Designing an antibody against a transcription accessory protein

A phenylalanine sits in the middle of this site, on a helix that follows a short glycine-containing loop. The target is a transcription accessory protein from Gammaproteobacteria, possibly just one domain of it, and the binder is an antibody Fv.

Target: MNESLSRIIAQELSVKPQQVLSAITLLDEGNTVPFVARYRKEVTGGLDDTQLRQLETRLSYLRELNDRRQNYFKIN

Starting design: VH: QVQLQQSGTELKKPGASVKISCKATGYTFTISAIEWIKQRPGHGLEWIGEIVPSLGITNYNENFKGKATFTANTSSNTVYMQLSSLTSEDSAVYYCARLPRRKPNNYWGQGTLVTVSA VL: DIVMTQSQKFMSTSVGDRVSVTCKASQNIYNDLAWYQEKPGQSPKTLIYSATNRASGVPDRFTGSASGTDFTLTITNVQSEDLAEYFCQQQEGLPLTFGGGTKLEIK

A model of the two together, with the target as the first chain:
């Protein structure tokens, strides 16, 4: 799931999927956007604070959207 | 299960160097950092620095720049810390640890005692 | 650097008591604080992450709380095996920094 989400978000941000996947991994470990931007910039291949905030917002939206689709199919 | 297994006790003379290993089992190194921590009586716990093993990216505490050097061998799932120009101040227990900020499972190595004496 | 201060170096208590270990950050670290327990002859063990959440396998008698930059580890119904040194650590910024430690003695 993270790989497919990384490709979607990478297309939206005009960056590489591996950059997004790295950012998703770091955020899922509890690192904040400011921390990643300051101390993990090389790890994300240079994603800045603005890109990471957009990434975080899109990730949350896409995950919630995916959860609602799965719940809909279970009920129906 | 995730474990961090460190190399054994080291007895060294002043001016020598030492290389401590930390092997991870139960997961493959990714972009998560491995932390190195020094424990000496009366000085508490000190963060030496960290390494992102898959990329070889390092961050050092300023107090340990020139003293500590981190490397990784991703094929053996092992990170290393080398301490150079040893003095009695380097006598301590050294830990490697994986400390995710907001997850319930944090992992500490068993520690490596380094003793520096003439 | 973010300074973490544990003002009490030593505390004494009895089995069955309640004790609180305190830690103060020099600046806002939000909830990016961990508590570690180090028993004699053992490596450190994570008790609390994110200021208030117990790590896996940690008994309910260990509780973390936060108010601004003041953090507290509370141990209720203290047991003899709680004889240890307790450290706080901030994870908000690099360098990662620890409190000086609080040694808990059981009478």
């Amino acid at each position: 799931m993270n790989e497919s989400l990384s490709r979607i978000i990478a297309q939206e941000l005009s960056v590489k999927p591996q950059q997004v996947l790295s950012a998703i991994t770091l955020l899922d470990e509890g690192n904040t956007v400011p921390f990643v931007a300051r101390y993990r910039k090389e790890v994300t291949g240079g994603l800045d604070d603005t890109q990471l905030r957009q990434l975080e917002t899109r990730l949350s939206y896409l995950r919630e959207l995916n959860d609602r689709r799965q719940n809909y199919f279970k009920i129906n | 299960q995730v474990q961090l297994q460190q190399s054994g006790t080291e007895l060294k003379k002043p001016g020598a160097s030492v290389k401590i290993s930390c092997k991870a089992t139960g997961y493959t190194f990714t972009i998560s950092a491995i932390e190195w921590i020094k424990q000496r009586p009366g000085h508490g716990l000190e963060w030496i620095g960290e390494i992102v093993p898959s990329l070889g990216i390092t961050n050092y505490n300023e107090n340990f720049k020139g003293k500590a050097t981190f490397t990784a061998n991703t094929s053996s799932n092992t990170v290393y810390m080398q301490l150079s120009s040893l003095t009695s101040e380097d006598s301590a227990v050294y830990y490697c640890a994986r400390l995710p900020r907001r997850k319930p499972n944090n992992y500490w190595g068993q520690g490596t005692l380094v003793t520096v004496s003439a | 650097d973010i300074v973490m201060t544990q003002s009490q170096k030593f505390m004494s208590t009895s089995v069955g008591d309640r004790v609180s270990v305190t830690c103060k950050a020099s600046q806002n670290i939000y909830n990016d604080l961990a508590w570690y327990q180090e028993k004699p002859g053992q490596s450190p063990k994570t008790l609390i992450y994110s200021a208030t959440n117990r790590a896996s396998g940690v008994p309910d008698r260990f509780t973390g709380s936060a108010s601004g930059t003041d953090f507290t580890l509370t141990i209720t119904n203290v047991q003899s095996e709680d004889l240890a040194e307790y450290f706080c650590q901030q994870q908000e910024g690099l360098p990662l920094t620890f409190g000086g430690g609080t040694k808990l003695e059981i009478k």

Nothing here is measured: all structures and binding effects are computational predictions. Antibody residues carry H: or L: for the heavy or light chain, numbered sequentially along each, and target residues have no prefix. Each variant is compared with the parent, the best design so far. At the outset, CDR-H3 makes the steady contacts: H:Arg101 with Phe35, H:Arg102 with Gly30 and Thr32, and H:Lys103 with Glu29.

1. Do L:G93V and L:L94R improve, impair or maintain binding? They likely impair it severely. In the parent's CDR-L3, L:Gly93 has no steady contact and L:Leu94 only grazes Tyr39. The variant cannot be placed on the target with confidence, so there are no new contacts to explain the loss, and the starting design stays.

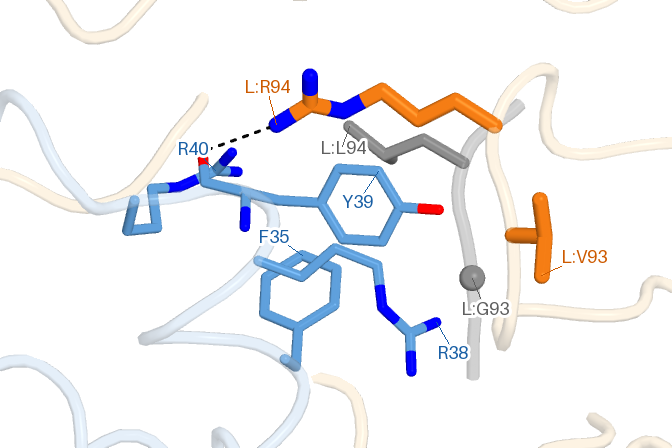
L:L94R and L:G93V near Phe35, Arg38, Tyr39 and Arg40, with old side chains gray, new ones orange and target residues blue. Only one of the repeated predictions is pictured each time, with dashes for its possible hydrogen bonds; the description keeps to bonds found in a majority of the models.

2. Do H:V52I and L:G93E impair binding? No, they are predicted to improve it. Neither original residue holds a steady contact. Now the longer H:Ile52 in CDR-H2 packs against Arg40, L:Glu93 forms a salt bridge with Arg38, and L:Leu94 gains a backbone hydrogen bond to Tyr39. Extra reach and complementary charge may both help, and this variant becomes the parent.

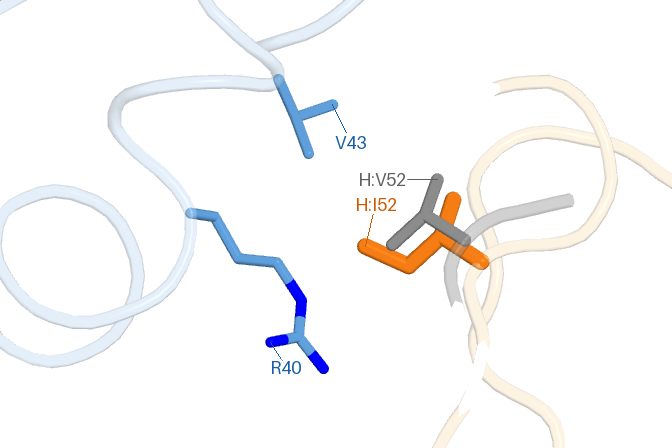
H:V52I with Arg40 and Val43.

3. With H:P100R, H:R101Q and L:Q91L, is binding stronger or weaker? Stronger, by prediction. H:Pro100 hardly meets Glu29, whereas arginine forms a salt bridge with it and packs against it and Gly30. H:Gln101 keeps the Phe35 contact, moves its backbone hydrogen bond from Glu29 to Gly30, packs against Thr32 and bonds to that residue's backbone. H:Arg102 also pairs with the Gly30 backbone, and L:Glu93 settles against Tyr39, although H:Lys103 loses a bond to Asp28. L:Leu91, like the glutamine before it, only brushes Phe35. A closer fit to the target's loop probably explains the gain, and all three mutations carry forward.

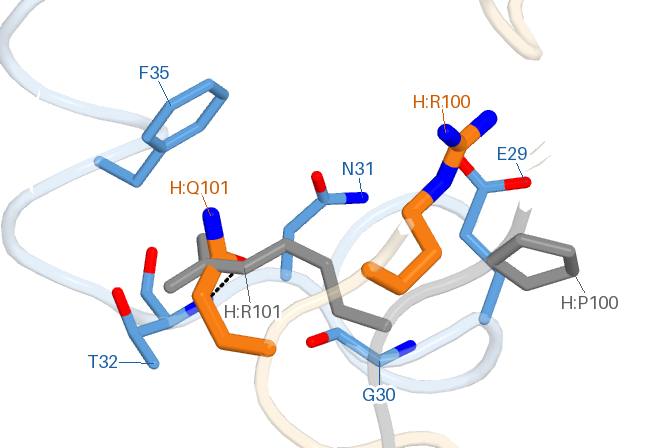
H:R101Q and H:P100R with Glu29, Gly30, Asn31, Thr32 and Phe35.

4. Is it true that H:I57A and H:Q101K leave binding unaffected? No, predicted binding drops. Alanine in CDR-H2 scarcely reaches Glu42, which isoleucine packs against. Lysine keeps Phe35 but loses glutamine's bonds to Gly30 and Thr32, and H:Arg102 loses its Gly30 bond and Thr32 contact. New packing of H:Ile52 against Val43 apparently cannot compensate.

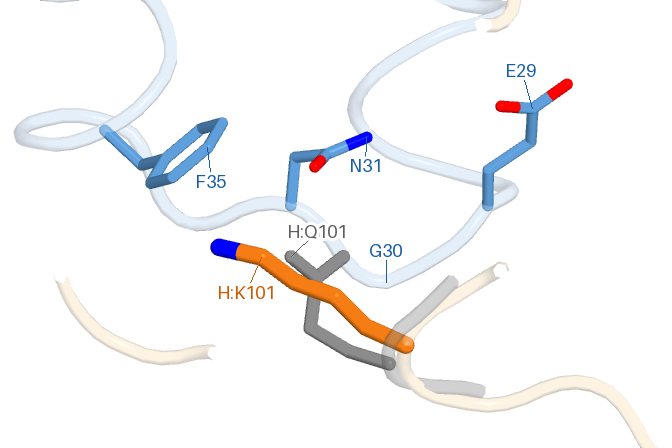
H:Q101K with Glu29, Gly30, Asn31 and Phe35, the old binder laid onto the new pose.

5. What do H:S32Q, H:I52L and H:Q101K do to binding? They likely impair it. In CDR-H1, serine's hydrogen bond to Glu29 gives way to simple packing, while leucine retains the Arg40 contact. H:Lys101 lies against Asn31 and Phe35, with its positive charge near Arg40, and both it and H:Arg102 lack the parent's bonds to the loop. Lost hydrogen bonds and repulsion are plausible causes.

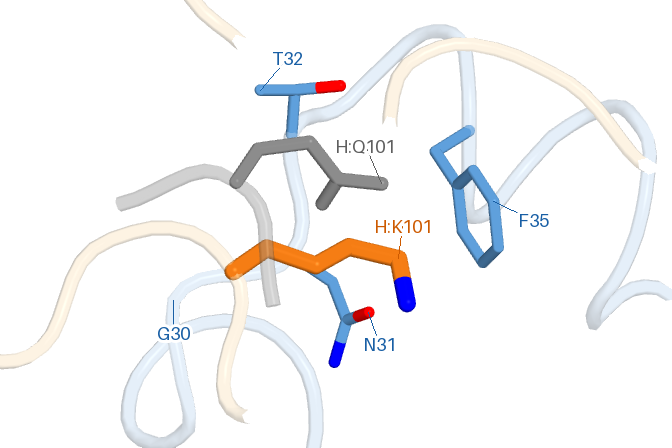
H:Q101K with Gly30, Asn31, Thr32 and Phe35.

6. Do H:L55F and L:L94I impair binding? No, it is predicted to stay about the same. Phenylalanine in CDR-H2 covers Val43 as leucine does. L:Ile94 preserves both the packing against Phe35 and Tyr39 and the backbone bond to Tyr39. These hydrophobic exchanges seem tolerated, but without a gain the parent stays.

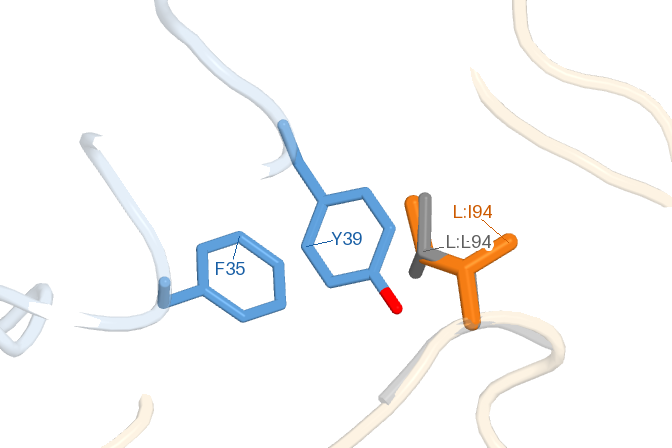
L:L94I with Phe35 and Tyr39.

7. Is binding stronger or weaker with H:I31F, H:R100L and H:K103L? Weaker, the prediction says. Phenylalanine in CDR-H1 covers the same patch as isoleucine: Ser22, Thr25, Leu26 and Val43. H:Leu100 gives up the Glu29 salt bridge and Gly30 packing, while position 103 stays marginal. H:Ser32 gains a backbone bond to Glu29. Removing positive charge near that glutamate may hurt, but so may the bulkier ring.

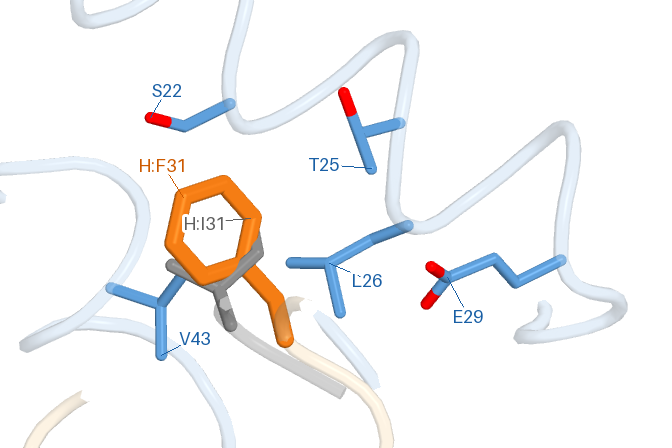
H:I31F with Ser22, Thr25, Leu26, Glu29 and Val43.

8. Would H:E50W and H:R102Q leave binding unaffected? No, it is expected to drop. Tryptophan in CDR-H2 packs against Phe35, Tyr39 and Arg40, but the glutamate's salt bridge to Arg40 disappears, and L:Leu94 loses Phe35. H:Gln102 keeps arginine's contacts with Gly30 and Thr32. Added bulk looks like a poor trade for a charge pair, though the mutations are not separated.

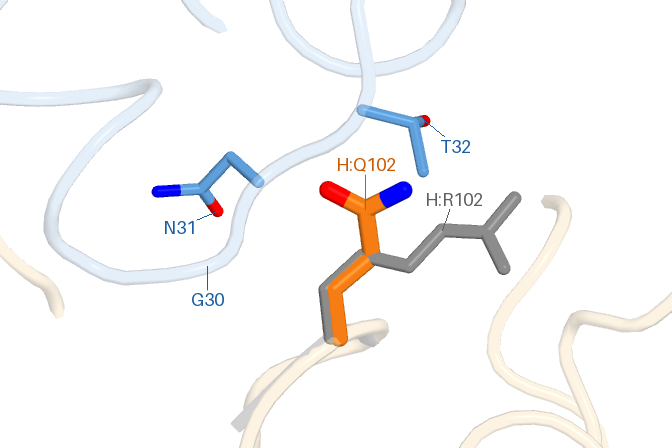
H:R102Q with Gly30, Asn31 and Thr32.

9. Do H:I52V, H:R100P and H:Q101K improve, impair or maintain binding? They likely impair it greatly. Valine no longer holds Arg40, and proline abandons Glu29 and Gly30. Lysine packs against Gly30 and Asn31 and bonds to the latter, but loses Thr32 and Phe35. The loss probably reflects two CDRs loosening together.

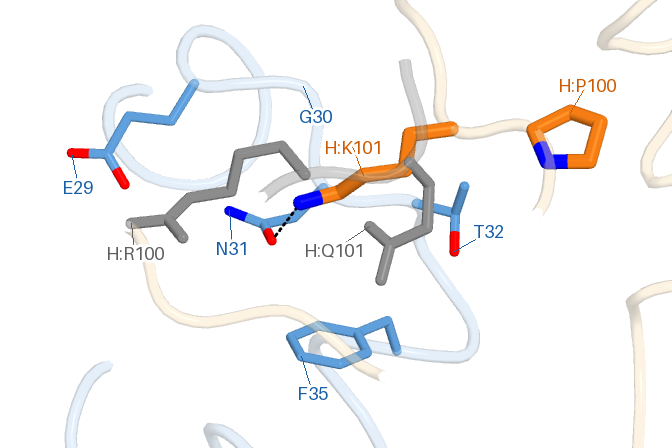
H:Q101K and H:R100P with Glu29, Gly30, Asn31, Thr32 and Phe35.

10. Do H:E50D and L:E92K impair binding? Yes, the predicted loss is large. Aspartate, one carbon shorter than glutamate, loses the Arg40 salt bridge and merely grazes Tyr39. In CDR-L3, lysine forfeits the salt bridge and backbone bond to Arg38, ending up loosely beside Pro34, Asp49 and Arg53. H:Lys103 regains its bond to Asp28, but leaving both arginines without these partners probably outweighs that.

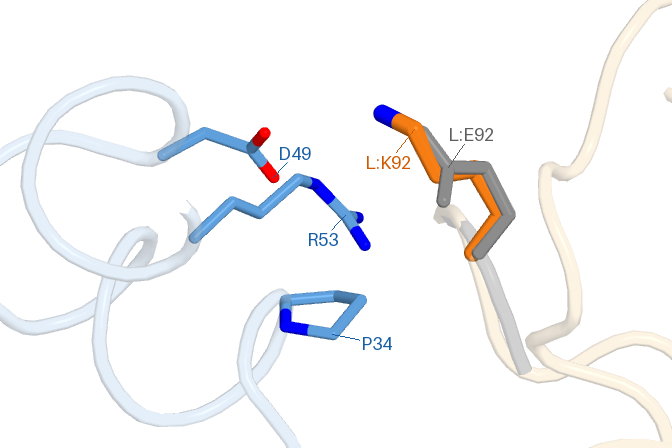
L:E92K with Pro34, Asp49 and Arg53, the old binder laid onto the new pose.

11. Do H:I31V and H:R100A make binding stronger or weaker? Neither; it is computed to be about equal. Valine loses Ser22 but keeps Thr25, Leu26 and Val43. Alanine keeps Gly30 while giving up Glu29. The salt bridge from position 100 therefore seems dispensable, and unlikely by itself to explain variant 7. The parent stays.

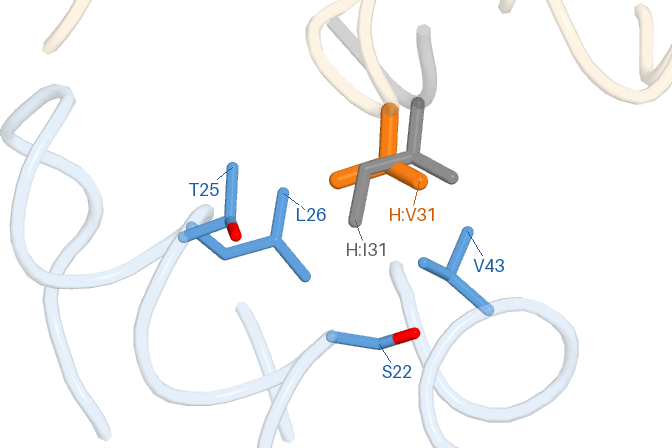
H:I31V with Ser22, Thr25, Leu26 and Val43.

12. Is it true that H:I31Y and L:E92L leave binding unchanged? No, modelled binding falls. Tyrosine covers the same residues as isoleucine, and H:Ser32 adds a backbone bond to Glu29. Leucine, however, loses glutamate's hold on Arg38 and only skims Phe35 and Tyr39. With variant 10, this suggests that position 92 needs its acid, although the ring at 31 may contribute.

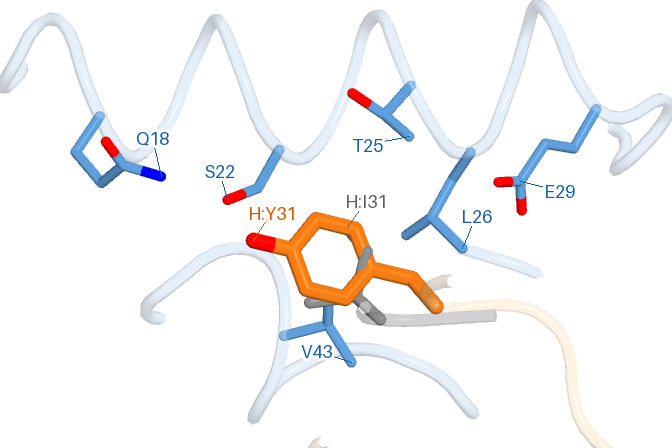
H:I31Y with Gln18, Ser22, Thr25, Leu26, Glu29 and Val43.

13. How does binding respond to H:A33D and H:R102L? It is likely impaired. Alanine in CDR-H1 hardly reaches Arg40, whereas aspartate packs against it and forms a salt bridge. Leucine keeps arginine's contacts with Gly30 and Thr32, and H:Lys103 bonds to the Asp28 backbone. These contacts do not explain the loss; burying another acid or removing the charge at 102 might carry a cost.

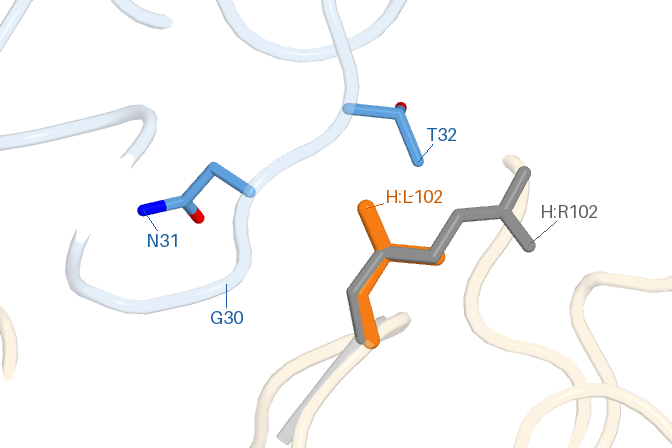
H:R102L with Gly30, Asn31 and Thr32.

14. Do H:I52L, H:R100P and H:Q101K impair binding? Yes, according to the prediction. Proline again loses Glu29 and Gly30, and lysine trades its predecessor's hydrogen bonds and Phe35 contact for packing against Gly30, with its charge near Arg40. Leucine keeps the Arg40 contact. Variant 9 differs only in having valine at 52 and falls further, suggesting that a longer side chain matters there.

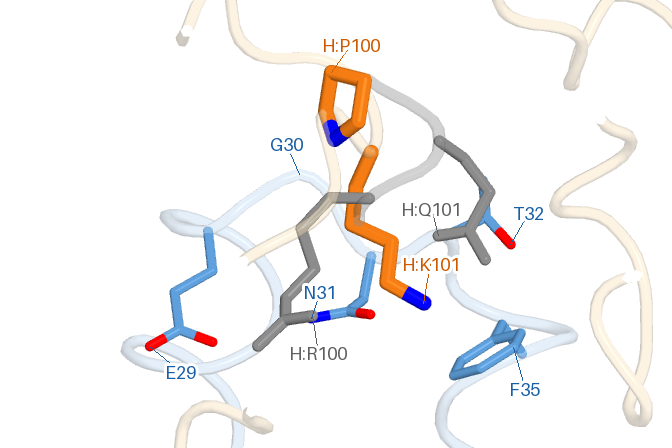
H:Q101K and H:R100P with Glu29, Gly30, Asn31, Thr32 and Phe35.

15. With H:I52V and H:R100P, is binding stronger or weaker? Much weaker, as modelled. Proline has no steady contact, and the antibody shifts. Valine moves from Arg40 to Tyr39, to which H:Glu50 now bonds, while H:Ile31 leaves Ser22, Thr25 and Leu26 for Phe35 and Arg40. Keeping H:Gln101 evidently cannot hold the pose. Since alanine at 100 is tolerated, proline's rigid backbone may be part of the problem.

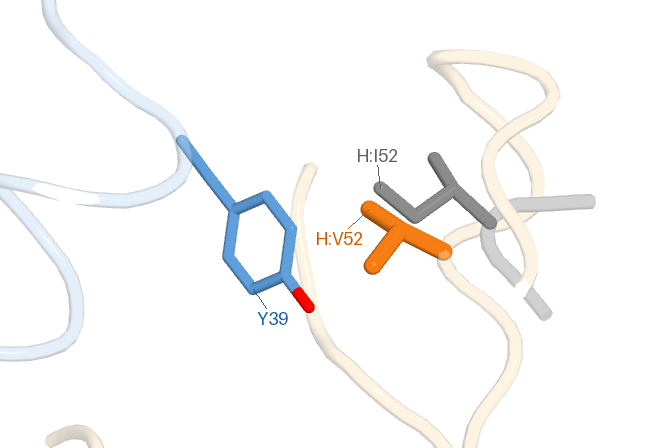
H:I52V with Tyr39, the old binder laid onto the new pose.

16. Would H:I31T, H:Q101W and H:R102N leave binding unaffected? No, predicted binding drops sharply. The mutations put a polar group where isoleucine meets Leu26 and Val43, a bulky ring where glutamine bonds to Gly30 and Thr32, and a short amide where arginine lies along that loop. No reliable pose emerges, so the cause remains uncertain.

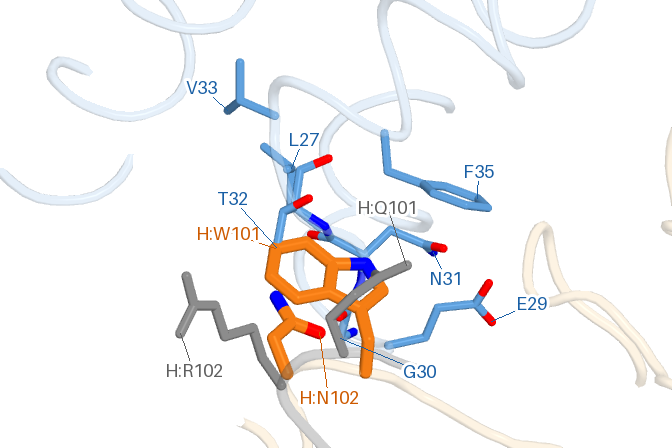
H:Q101W and H:R102N with the stretch from Glu29 to Val33, plus Leu27 and Phe35, the variant laid onto the earlier design's pose.

The best design overall is variant 3, carrying H:V52I, H:P100R, H:R101Q, L:Q91L and L:G93E. It is predicted to bind far better than the starting design, with moderate confidence in its interface.

Final design: VH: QVQLQQSGTELKKPGASVKISCKATGYTFTISAIEWIKQRPGHGLEWIGEIIPSLGITNYNENFKGKATFTANTSSNTVYMQLSSLTSEDSAVYYCARLRQRKPNNYWGQGTLVTVSA VL: DIVMTQSQKFMSTSVGDRVSVTCKASQNIYNDLAWYQEKPGQSPKTLIYSATNRASGVPDRFTGSASGTDFTLTITNVQSEDLAEYFCQQLEELPLTFGGGTKLEIK

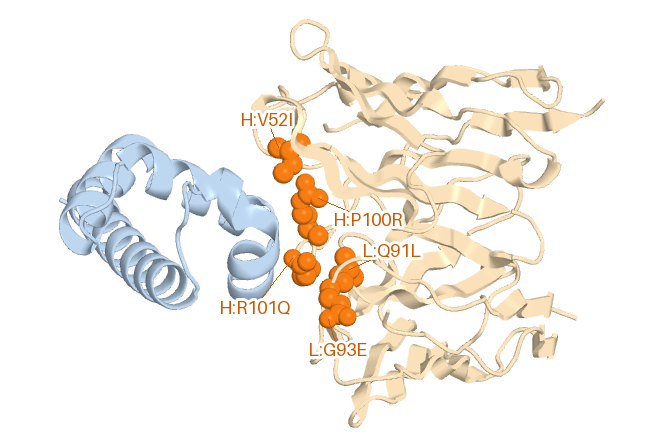
The final complex, with the target pale blue, the binder pale orange and side chains that differ from the start as orange spheres.

What does this target want? Most mutations come in groups, so single-position preferences are inferences. The predictions favor glutamates at H:50 and L:92, paired with Arg40 and Arg38. They favor a CDR-H3 that follows the target's loop, with H:Gln101 bonding to Gly30 and Thr32 beside Phe35, and H:Arg102 pairing with the Gly30 backbone. Glu29 is met by H:Ser32, H:Arg98 and H:Arg100, though alanine can apparently serve at 100.

Around these polar contacts, the predictions favor hydrophobic packing: isoleucine or valine at H:31 by Leu26, isoleucine at H:52 against Arg40 and at H:57 against Glu42, leucine or phenylalanine at H:55 over Val43, and leucine or isoleucine at L:94 against Phe35 and Tyr39, beside L:Glu93. They weigh against shortening or replacing the acids at H:50 and L:92, and against valine at H:52, proline at H:100 and lysine at H:101.